Designing a nanobody against a phage tail tube protein

This site on a phage tail tube protein poses a problem of mixed chemistry: its strands and loops combine small residues, hydrophobic patches, charges and backbone groups, all of which a nanobody must meet in one orientation. Every structure and binding effect here is computed, not measured.

Target: MEILNIDGTALPAPSAYKVQLSDLDSSGTGRTEDGVLVRERVRGGVAKISVGWAALSTADCAKVLNATAPDSMTVQYFFGGVRTAKMYAGDRTADLKAARDGQAVWEVAVNLIEF

Starting nanobody: QVQLQESGGGLVQPGGSLRLSCAASGSDFSENSLGWYRQAPGKQREQVATIFDFGPPVYADSVKGRFTISRDNAKNTVYLQMNSLKPEDTAVYYCNAYRIDSDADISSSWGQGTQVTVSS

Computed backbone of the complex, before any changes:
């Protein structure tokens, strides 16, 4: 099952995968001249994906880092079904855990944040 | 920090079966994703199977239909049932417990590995 696709590229299967959905409300809640409270929801269901890979090859590490490098991405992800959103990468880490016989083990973590 | 101990490896003939176990201790196991990885000499470590705290397991294409991952949270144990074993399944098998929070903070623990050898 492909959980995460960025700009048409399927990423390696993750080791951990978390999706948060949040509502975005206007900070400018106020009252009219008649005293009526105006509250405005800007958007519902704004997504944040935290995804990690415990052991990637160097090639797959590069694939993940390259896919998440653009300022904006079209991300297909799974959360109760396939969803699609425009996102940017927040924090990205790649940590070399082992290098032996020319074979590296990379631990990678990425946050993806919906616009 | 989760501490992990693998068991159940050994020598088996092609077509045989083995069941690997990975027992966890030292902290809360139920919120971790659990996985089996393998590494043969001269090859990259590869994901074999992962079981999340939600949703169905994920398998490498090379093992689909032959291997089954399962977890028993009451016993803090993850299992890998390996059927129809082939010589190319020969590797050291590692258990991993992995958790990521909403800020992409990682907790990752590896076992020491258990050898599986498939040979006539």
């Amino acid at each position: 099952m492909e959980i995460l696709n960025i700009d048409g590229t399927a990423l390696p299967a993750p080791s951990a995968y978390k999706v948060q959905l949040s509502d975005l409300d206007s900070s400018g809640t106020g009252r009219t001249e008649d005293g009526v409270l105006v509250r405005e929801r800007v958007r519902g269901g704004v997504a944040k994906i935290s995804v990690g890979w415990a052991a990637l090859s160097t090639a797959d590490c590069a694939k993940v880092l390259n896919a998440t490098a653009p300022d904006s991405m079209t991300v297909q992800y799974f959360f109760g079904g396939v969803r699609t959103a425009k996102m940017y990468a927040g924090d990205r880490t790649a940590d070399l855990k082992a290098a032996r016989d020319g074979q590296a083990v990379w631990e990678v973590a990425v946050n993806l944040i919906e616009f | 920090q989760v501490q992990l101990q693998e068991s159940g490896g050994g020598l088996v003939q092609p077509g045989g079966s083995l069941r690997l176990s990975c027992a966890a201790s030292g902290s809360d196991f139920s919120e971790n994703s659990l996985g089996w990885y393998r590494q043969a000499p001269g090859k990259q470590r590869e994901q074999v199977a992962t079981i999340f705290d939600f949703g169905p397991p994920v398998y490498a294409d090379s093992v689909k239909g032959r291997f089954t991952i399962s977890r028993d949270n009451a016993k803090n144990t993850v299992y890998l049932q390996m059927n129809s074993l082939k010589p190319e399944d020969t590797a050291v098998y590692y258990c991993n417990a992995y958790r990521i929070d909403s800020d992409a903070d990682i907790s990752s623990s590896w076992g020491q590995g258990t050898q599986v050898t498939v040979s006539s």

Numbering runs sequentially along each chain, not by an antibody scheme. Edits are always in the binder, and target residues are identified as such. Each trial modifies the parent sequence, the best design so far.

1. F52N, F54W, S102N and A104Y come together. F52 touches target I3 and A16, F54 touches target Y17, S102's backbone bonds to target K48 and S50, and A104 grazes the surface. Which is predicted to bind more strongly, variant or parent? The parent, by far. No reliable pose emerges, so the cause is unclear.

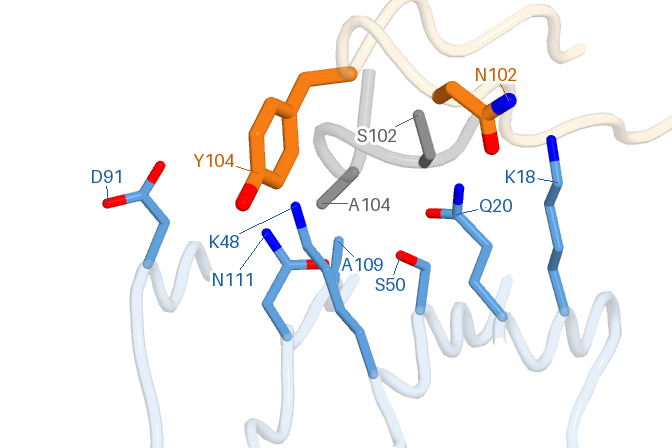
A104Y and S102N overlaid on the parent's pose near target K48, S50 and N111, with old side chains gray, new ones orange and target residues blue. The close-ups each come from a single predicted structure, whose polar contacts are dashed; some don't hold up in repeat predictions, and the text doesn't count them.

2. S102T alters that same backbone-bonding serine, while S108Y replaces a hydrogen-bond partner of target E107. Is the prediction a gain, a loss or neutral? A large loss. The binder's placement becomes uncertain; either larger side chain might crowd the strands.

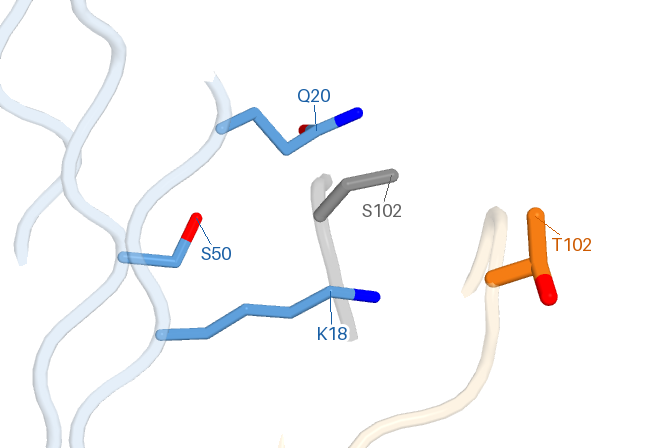
S102T overlaid on the parent's pose near target K18, Q20 and S50.

3. Y98A removes a CDR3 ring that contacts target S15, A16, G52, W53, A54 and E107. Would you regret ordering it? No, predicted binding improves, and the edit is kept. A98 touches only target S15, but binder F54 reaches target F78, I100 reaches target Y17, and G42's backbone bonds to target Q103, although S102 loses its bond to target S50. Removing the ring probably lets the surrounding surface settle better.

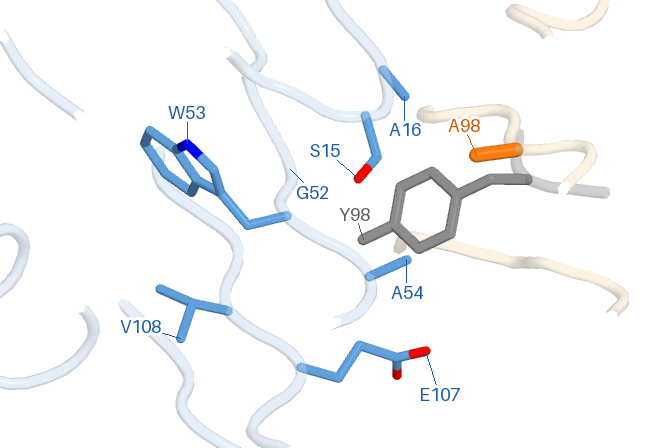
Y98A beside target S15, A16, G52, W53 and A54.

4. V58W, A98P, I100D and S102R are combined. V58 touches target A13, A98 target S15, and I100 target A16, Y17, S50 and V51; S102's backbone bonds to target K48 and N111. What is the computed verdict? Strongly detrimental, with no dependable pose. Burying aspartate or bringing arginine near lysines could be responsible.

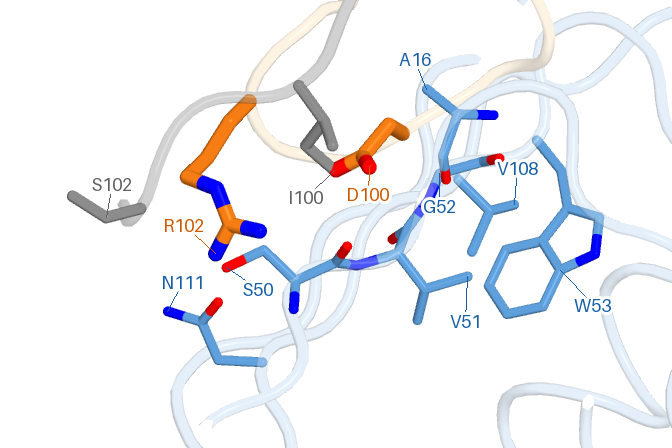
I100D and S102R overlaid on the parent's pose near target A16, S50, V51 and N111.

5. P56I, A98Y, I100L and A104L change four contacting residues: P56 meets target M1 and F78, A104 meets target A109 and V110, and A98 and I100 sit as before. Which sequence should bind better? The parent, by a wide predicted margin. The variant cannot be placed reliably. The restored tyrosine is suspect, given trial 3, but is not isolated.

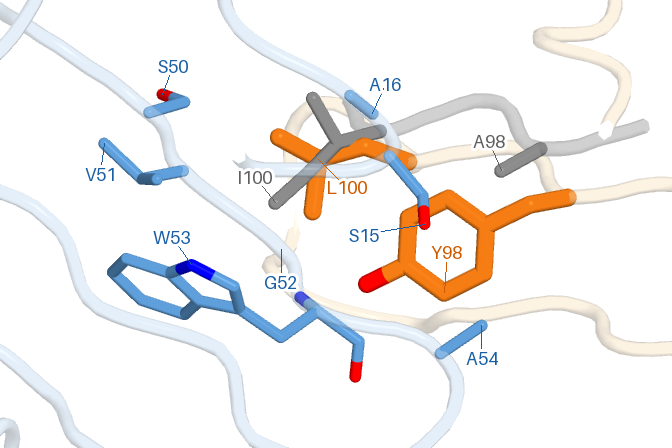
I100L and A98Y near target S15, A16, V51 and W53.

6. F54Y adds a hydroxyl to a CDR2 ring resting against target Y17 and F78. Gain, loss or neutral? Neutral in the prediction, so the parent stays. Y54 bonds to the backbone of target Y17 and V19 and trades target F78 for F79. The new bonds may merely repay the cost of taking the hydroxyl out of water.

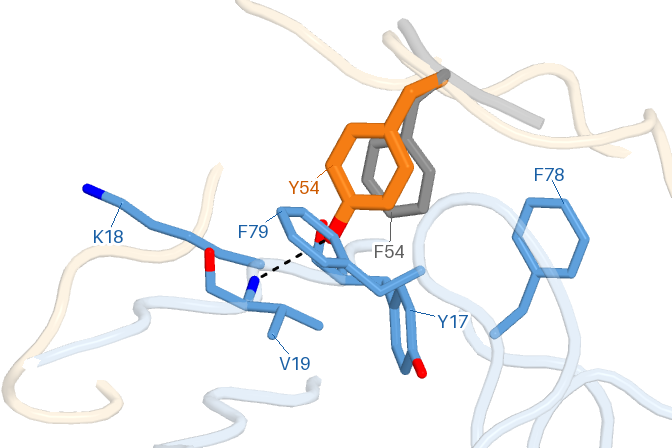
F54Y beside target Y17, V19, F78 and F79.

7. S33A, F54L, V58P and A98L come next. S33 brushes target S15 through Y17, while F54, V58 and A98 touch target Y17 and F78, A13, and S15, respectively. Is this an order to regret? Probably, since predicted binding falls steeply. Without a trustworthy pose, contacts cannot explain why.

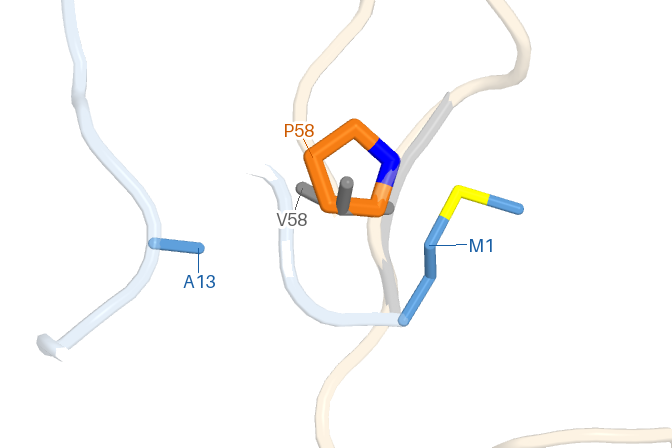
V58P overlaid on the parent's pose near target M1 and A13.

8. L34M changes a CDR1 residue with no lasting target contact, and F52Y changes a CDR2 ring lying against target I3, P14 and Y17. What is the verdict? Beneficial in the model, and both edits carry forward. Y52 keeps those contacts and hydrogen-bonds to the backbone of target P14, while M34 stays off the interface. The added bond is a plausible cause, though methionine could help indirectly.

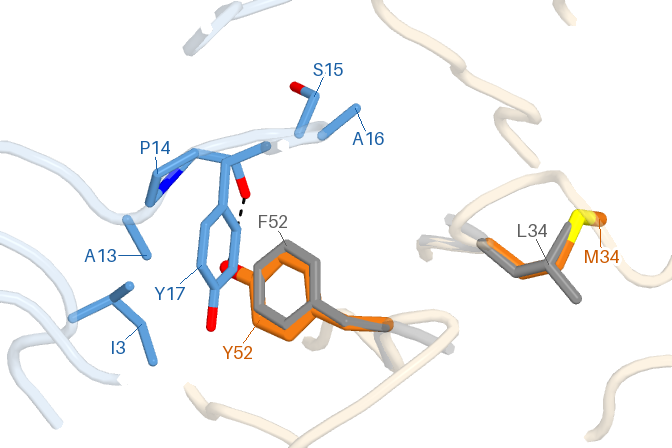
F52Y and L34M, with target I3, P14 and Y17.

9. P57Q and D103E alter residues with little or no target contact; A98G and I100L alter those touching target S15 and target A16, Y17, S50 and V51. How does the variant rank? Far below the parent in predicted binding. None of the four holds a steady contact, and binder Y37 loses its bond to target S15. Glycine's flexibility or leucine's different branching may unseat CDR3.

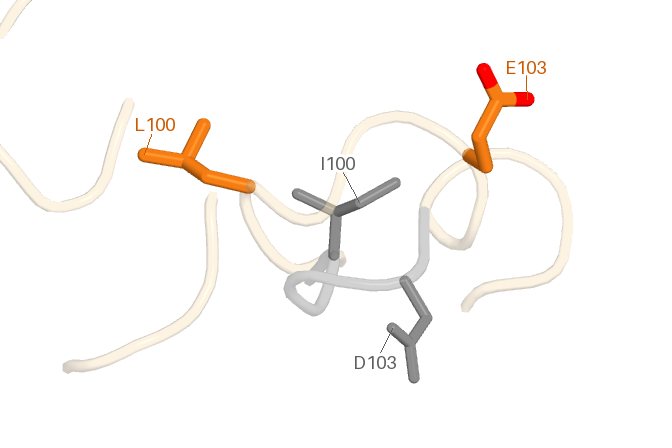
I100L and D103E, with the old binder overlaid on the new pose and no target residue near enough to draw.

10. P56L, V58N, S102D and I106L are tried together. P56 touches target M1 and F78, V58 target I3 and A13, and I106 target G52, W53 and E107; S102's backbone bonds to target K48 and N111. Gain, loss or neutral? A predicted gain, and all four are kept. D102 retains the backbone bonds and adds a salt bridge to target K18, while N58 bonds to target M1's backbone. L56 keeps proline's partners, and L106 loses target W53. The new polar pairings may explain the gain, but no edit can be credited alone.

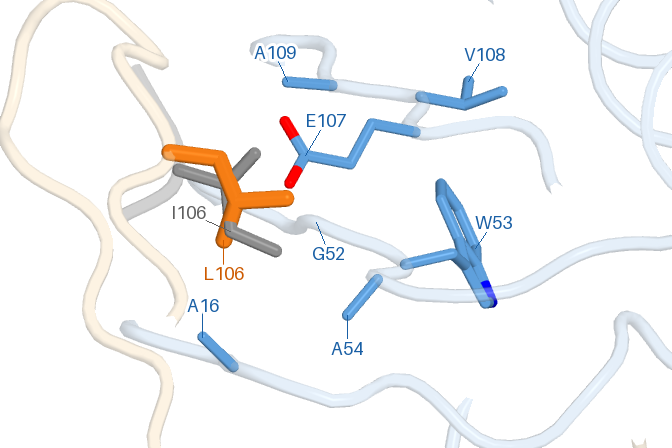
I106L beside target G52, W53 and E107.

11. L56M replaces the leucine against target M1 and F78. Would ordering it bring regret? Not really; predicted binding is about unchanged, and leucine stays. Methionine also reaches target I3, but this patch seems adequately covered already.

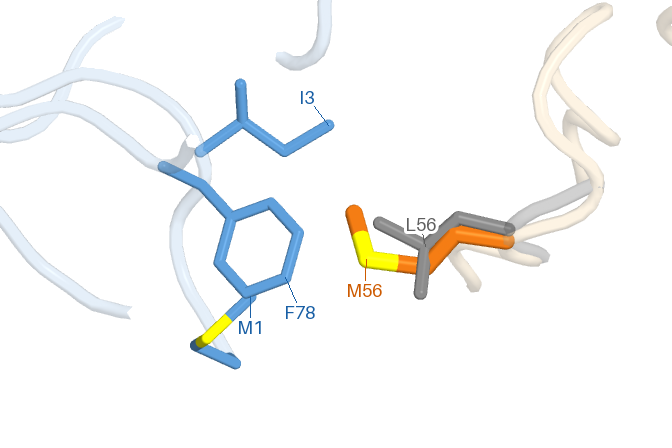
L56M beside target M1, I3 and F78.

12. Y52H replaces the tyrosine bonded to target P14, and A98L enlarges the alanine against target S15. What does the model conclude? Strongly detrimental. H52 only skims the target, L98 spreads onto target A16 and A54, and binder Y37 and N58 lose their hydrogen bonds. A smaller ring at 52 and extra bulk at 98 may both disturb the fit.

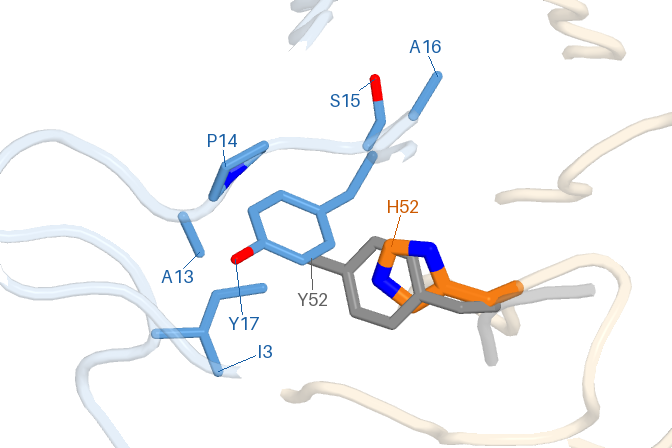
Y52H beside target I3, P14 and Y17.

13. S33T, Y52F, A98Y and D102G alter a serine grazing target S15 and A16, the tyrosine bonded to target P14, the alanine against target S15, and target K18's salt-bridge partner. Which is expected to bind more strongly? The parent, by far. The pose shifts: T33 and Y98 make new hydrogen bonds, but the P14 bond and K18 bridge vanish, and binder F54 and L56 lose their contacts. The ring at 98 may be displacing CDR2.

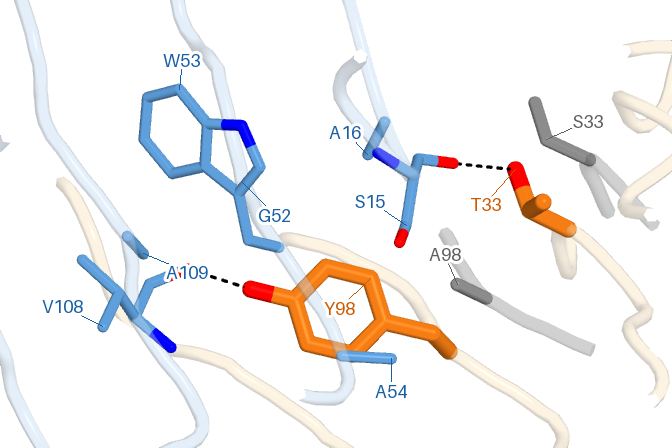
A98Y and S33T near target S15, A16, W53 and V108.

14. A98V enlarges the residue against target S15, and L106K puts a charge where leucine touches target G52 and E107. Gain, loss or neutral? A large predicted loss. V98 meets target A16, and K106 pairs with target D95 and T93. However, binder D102 loses its bond to target N111, and A104 leaves target A109 and V110. The new salt bridge apparently cannot offset a loosened CDR3.

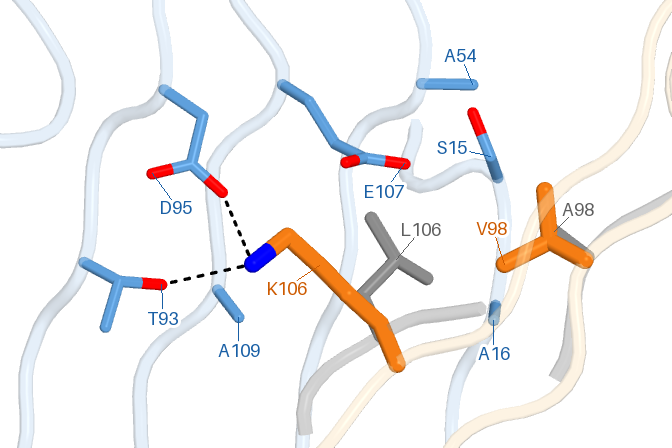
L106K and A98V near target S15, A16, T93, D95 and E107.

15. L56F puts a ring in place of the leucine against target M1 and F78. Any reason to regret it? Not really; predicted binding is similar, and the parent stays. F56 has the same partners, suggesting that this patch accepts several hydrophobic shapes.

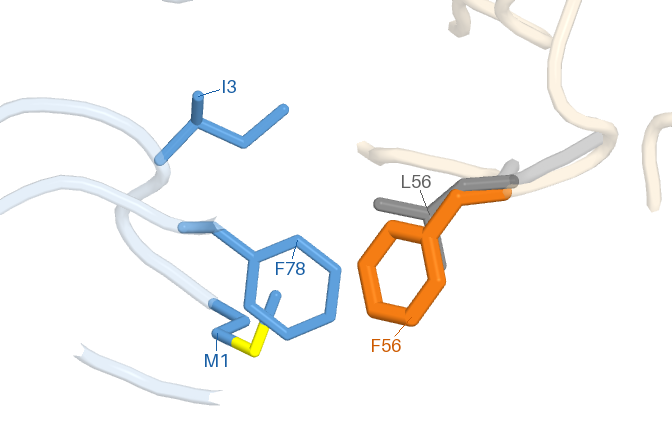
L56F beside target M1, I3 and F78.

16. S33E and N96L replace residues that brush target S15, Y52F removes the hydroxyl by target P14, and A98L enlarges another neighbor of target S15. What is the predicted verdict? Strongly detrimental. No convincing pose remains, so crowding around target S15 is only a possible explanation.

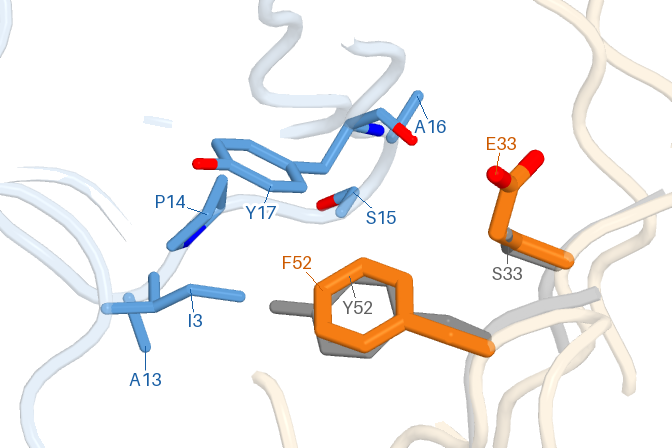
Y52F and S33E overlaid on the parent's pose near target P14, S15, A16 and Y17.

The best design comes from trial 10 and carries L34M, F52Y, P56L, V58N, Y98A, S102D and I106L. It has a confidently modelled interface and is predicted to bind far better than the start.

Final nanobody: QVQLQESGGGLVQPGGSLRLSCAASGSDFSENSMGWYRQAPGKQREQVATIYDFGLPNYADSVKGRFTISRDNAKNTVYLQMNSLKPEDTAVYYCNAARIDDDADLSSSWGQGTQVTVSS

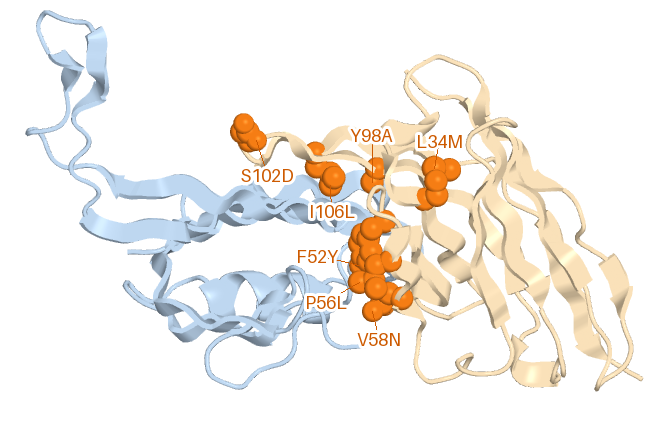
The final complex, with the target pale blue, the binder pale orange and changed side chains as orange spheres.

The predictions favor a small residue at binder position 98, facing target S15. Alanine is the one edit that helps in isolation. Every variant replacing it fares far worse, although each carries other edits too.

Elsewhere in CDR3, the favored design has isoleucine at 100 against target A16, Y17, S50 and V51, backbone bonds from 101 and 102, and aspartate at 102 for target K18. A104 and L106 supply nonpolar contact, while S108 bonds to target E107.

In CDR2, the predictions favor tyrosine at 52 and asparagine at 58 to meet the backbone of target P14 and M1. Phenylalanine or tyrosine serves at 54, and leucine, methionine or phenylalanine at 56. Framework Y37, G42, Q44 and W110 complete the interface around target S15, A54, A55 and Q103.

The models argue against bulk near target S15, combinations that replace I100 or Y52, and new contacts gained at the expense of established ones.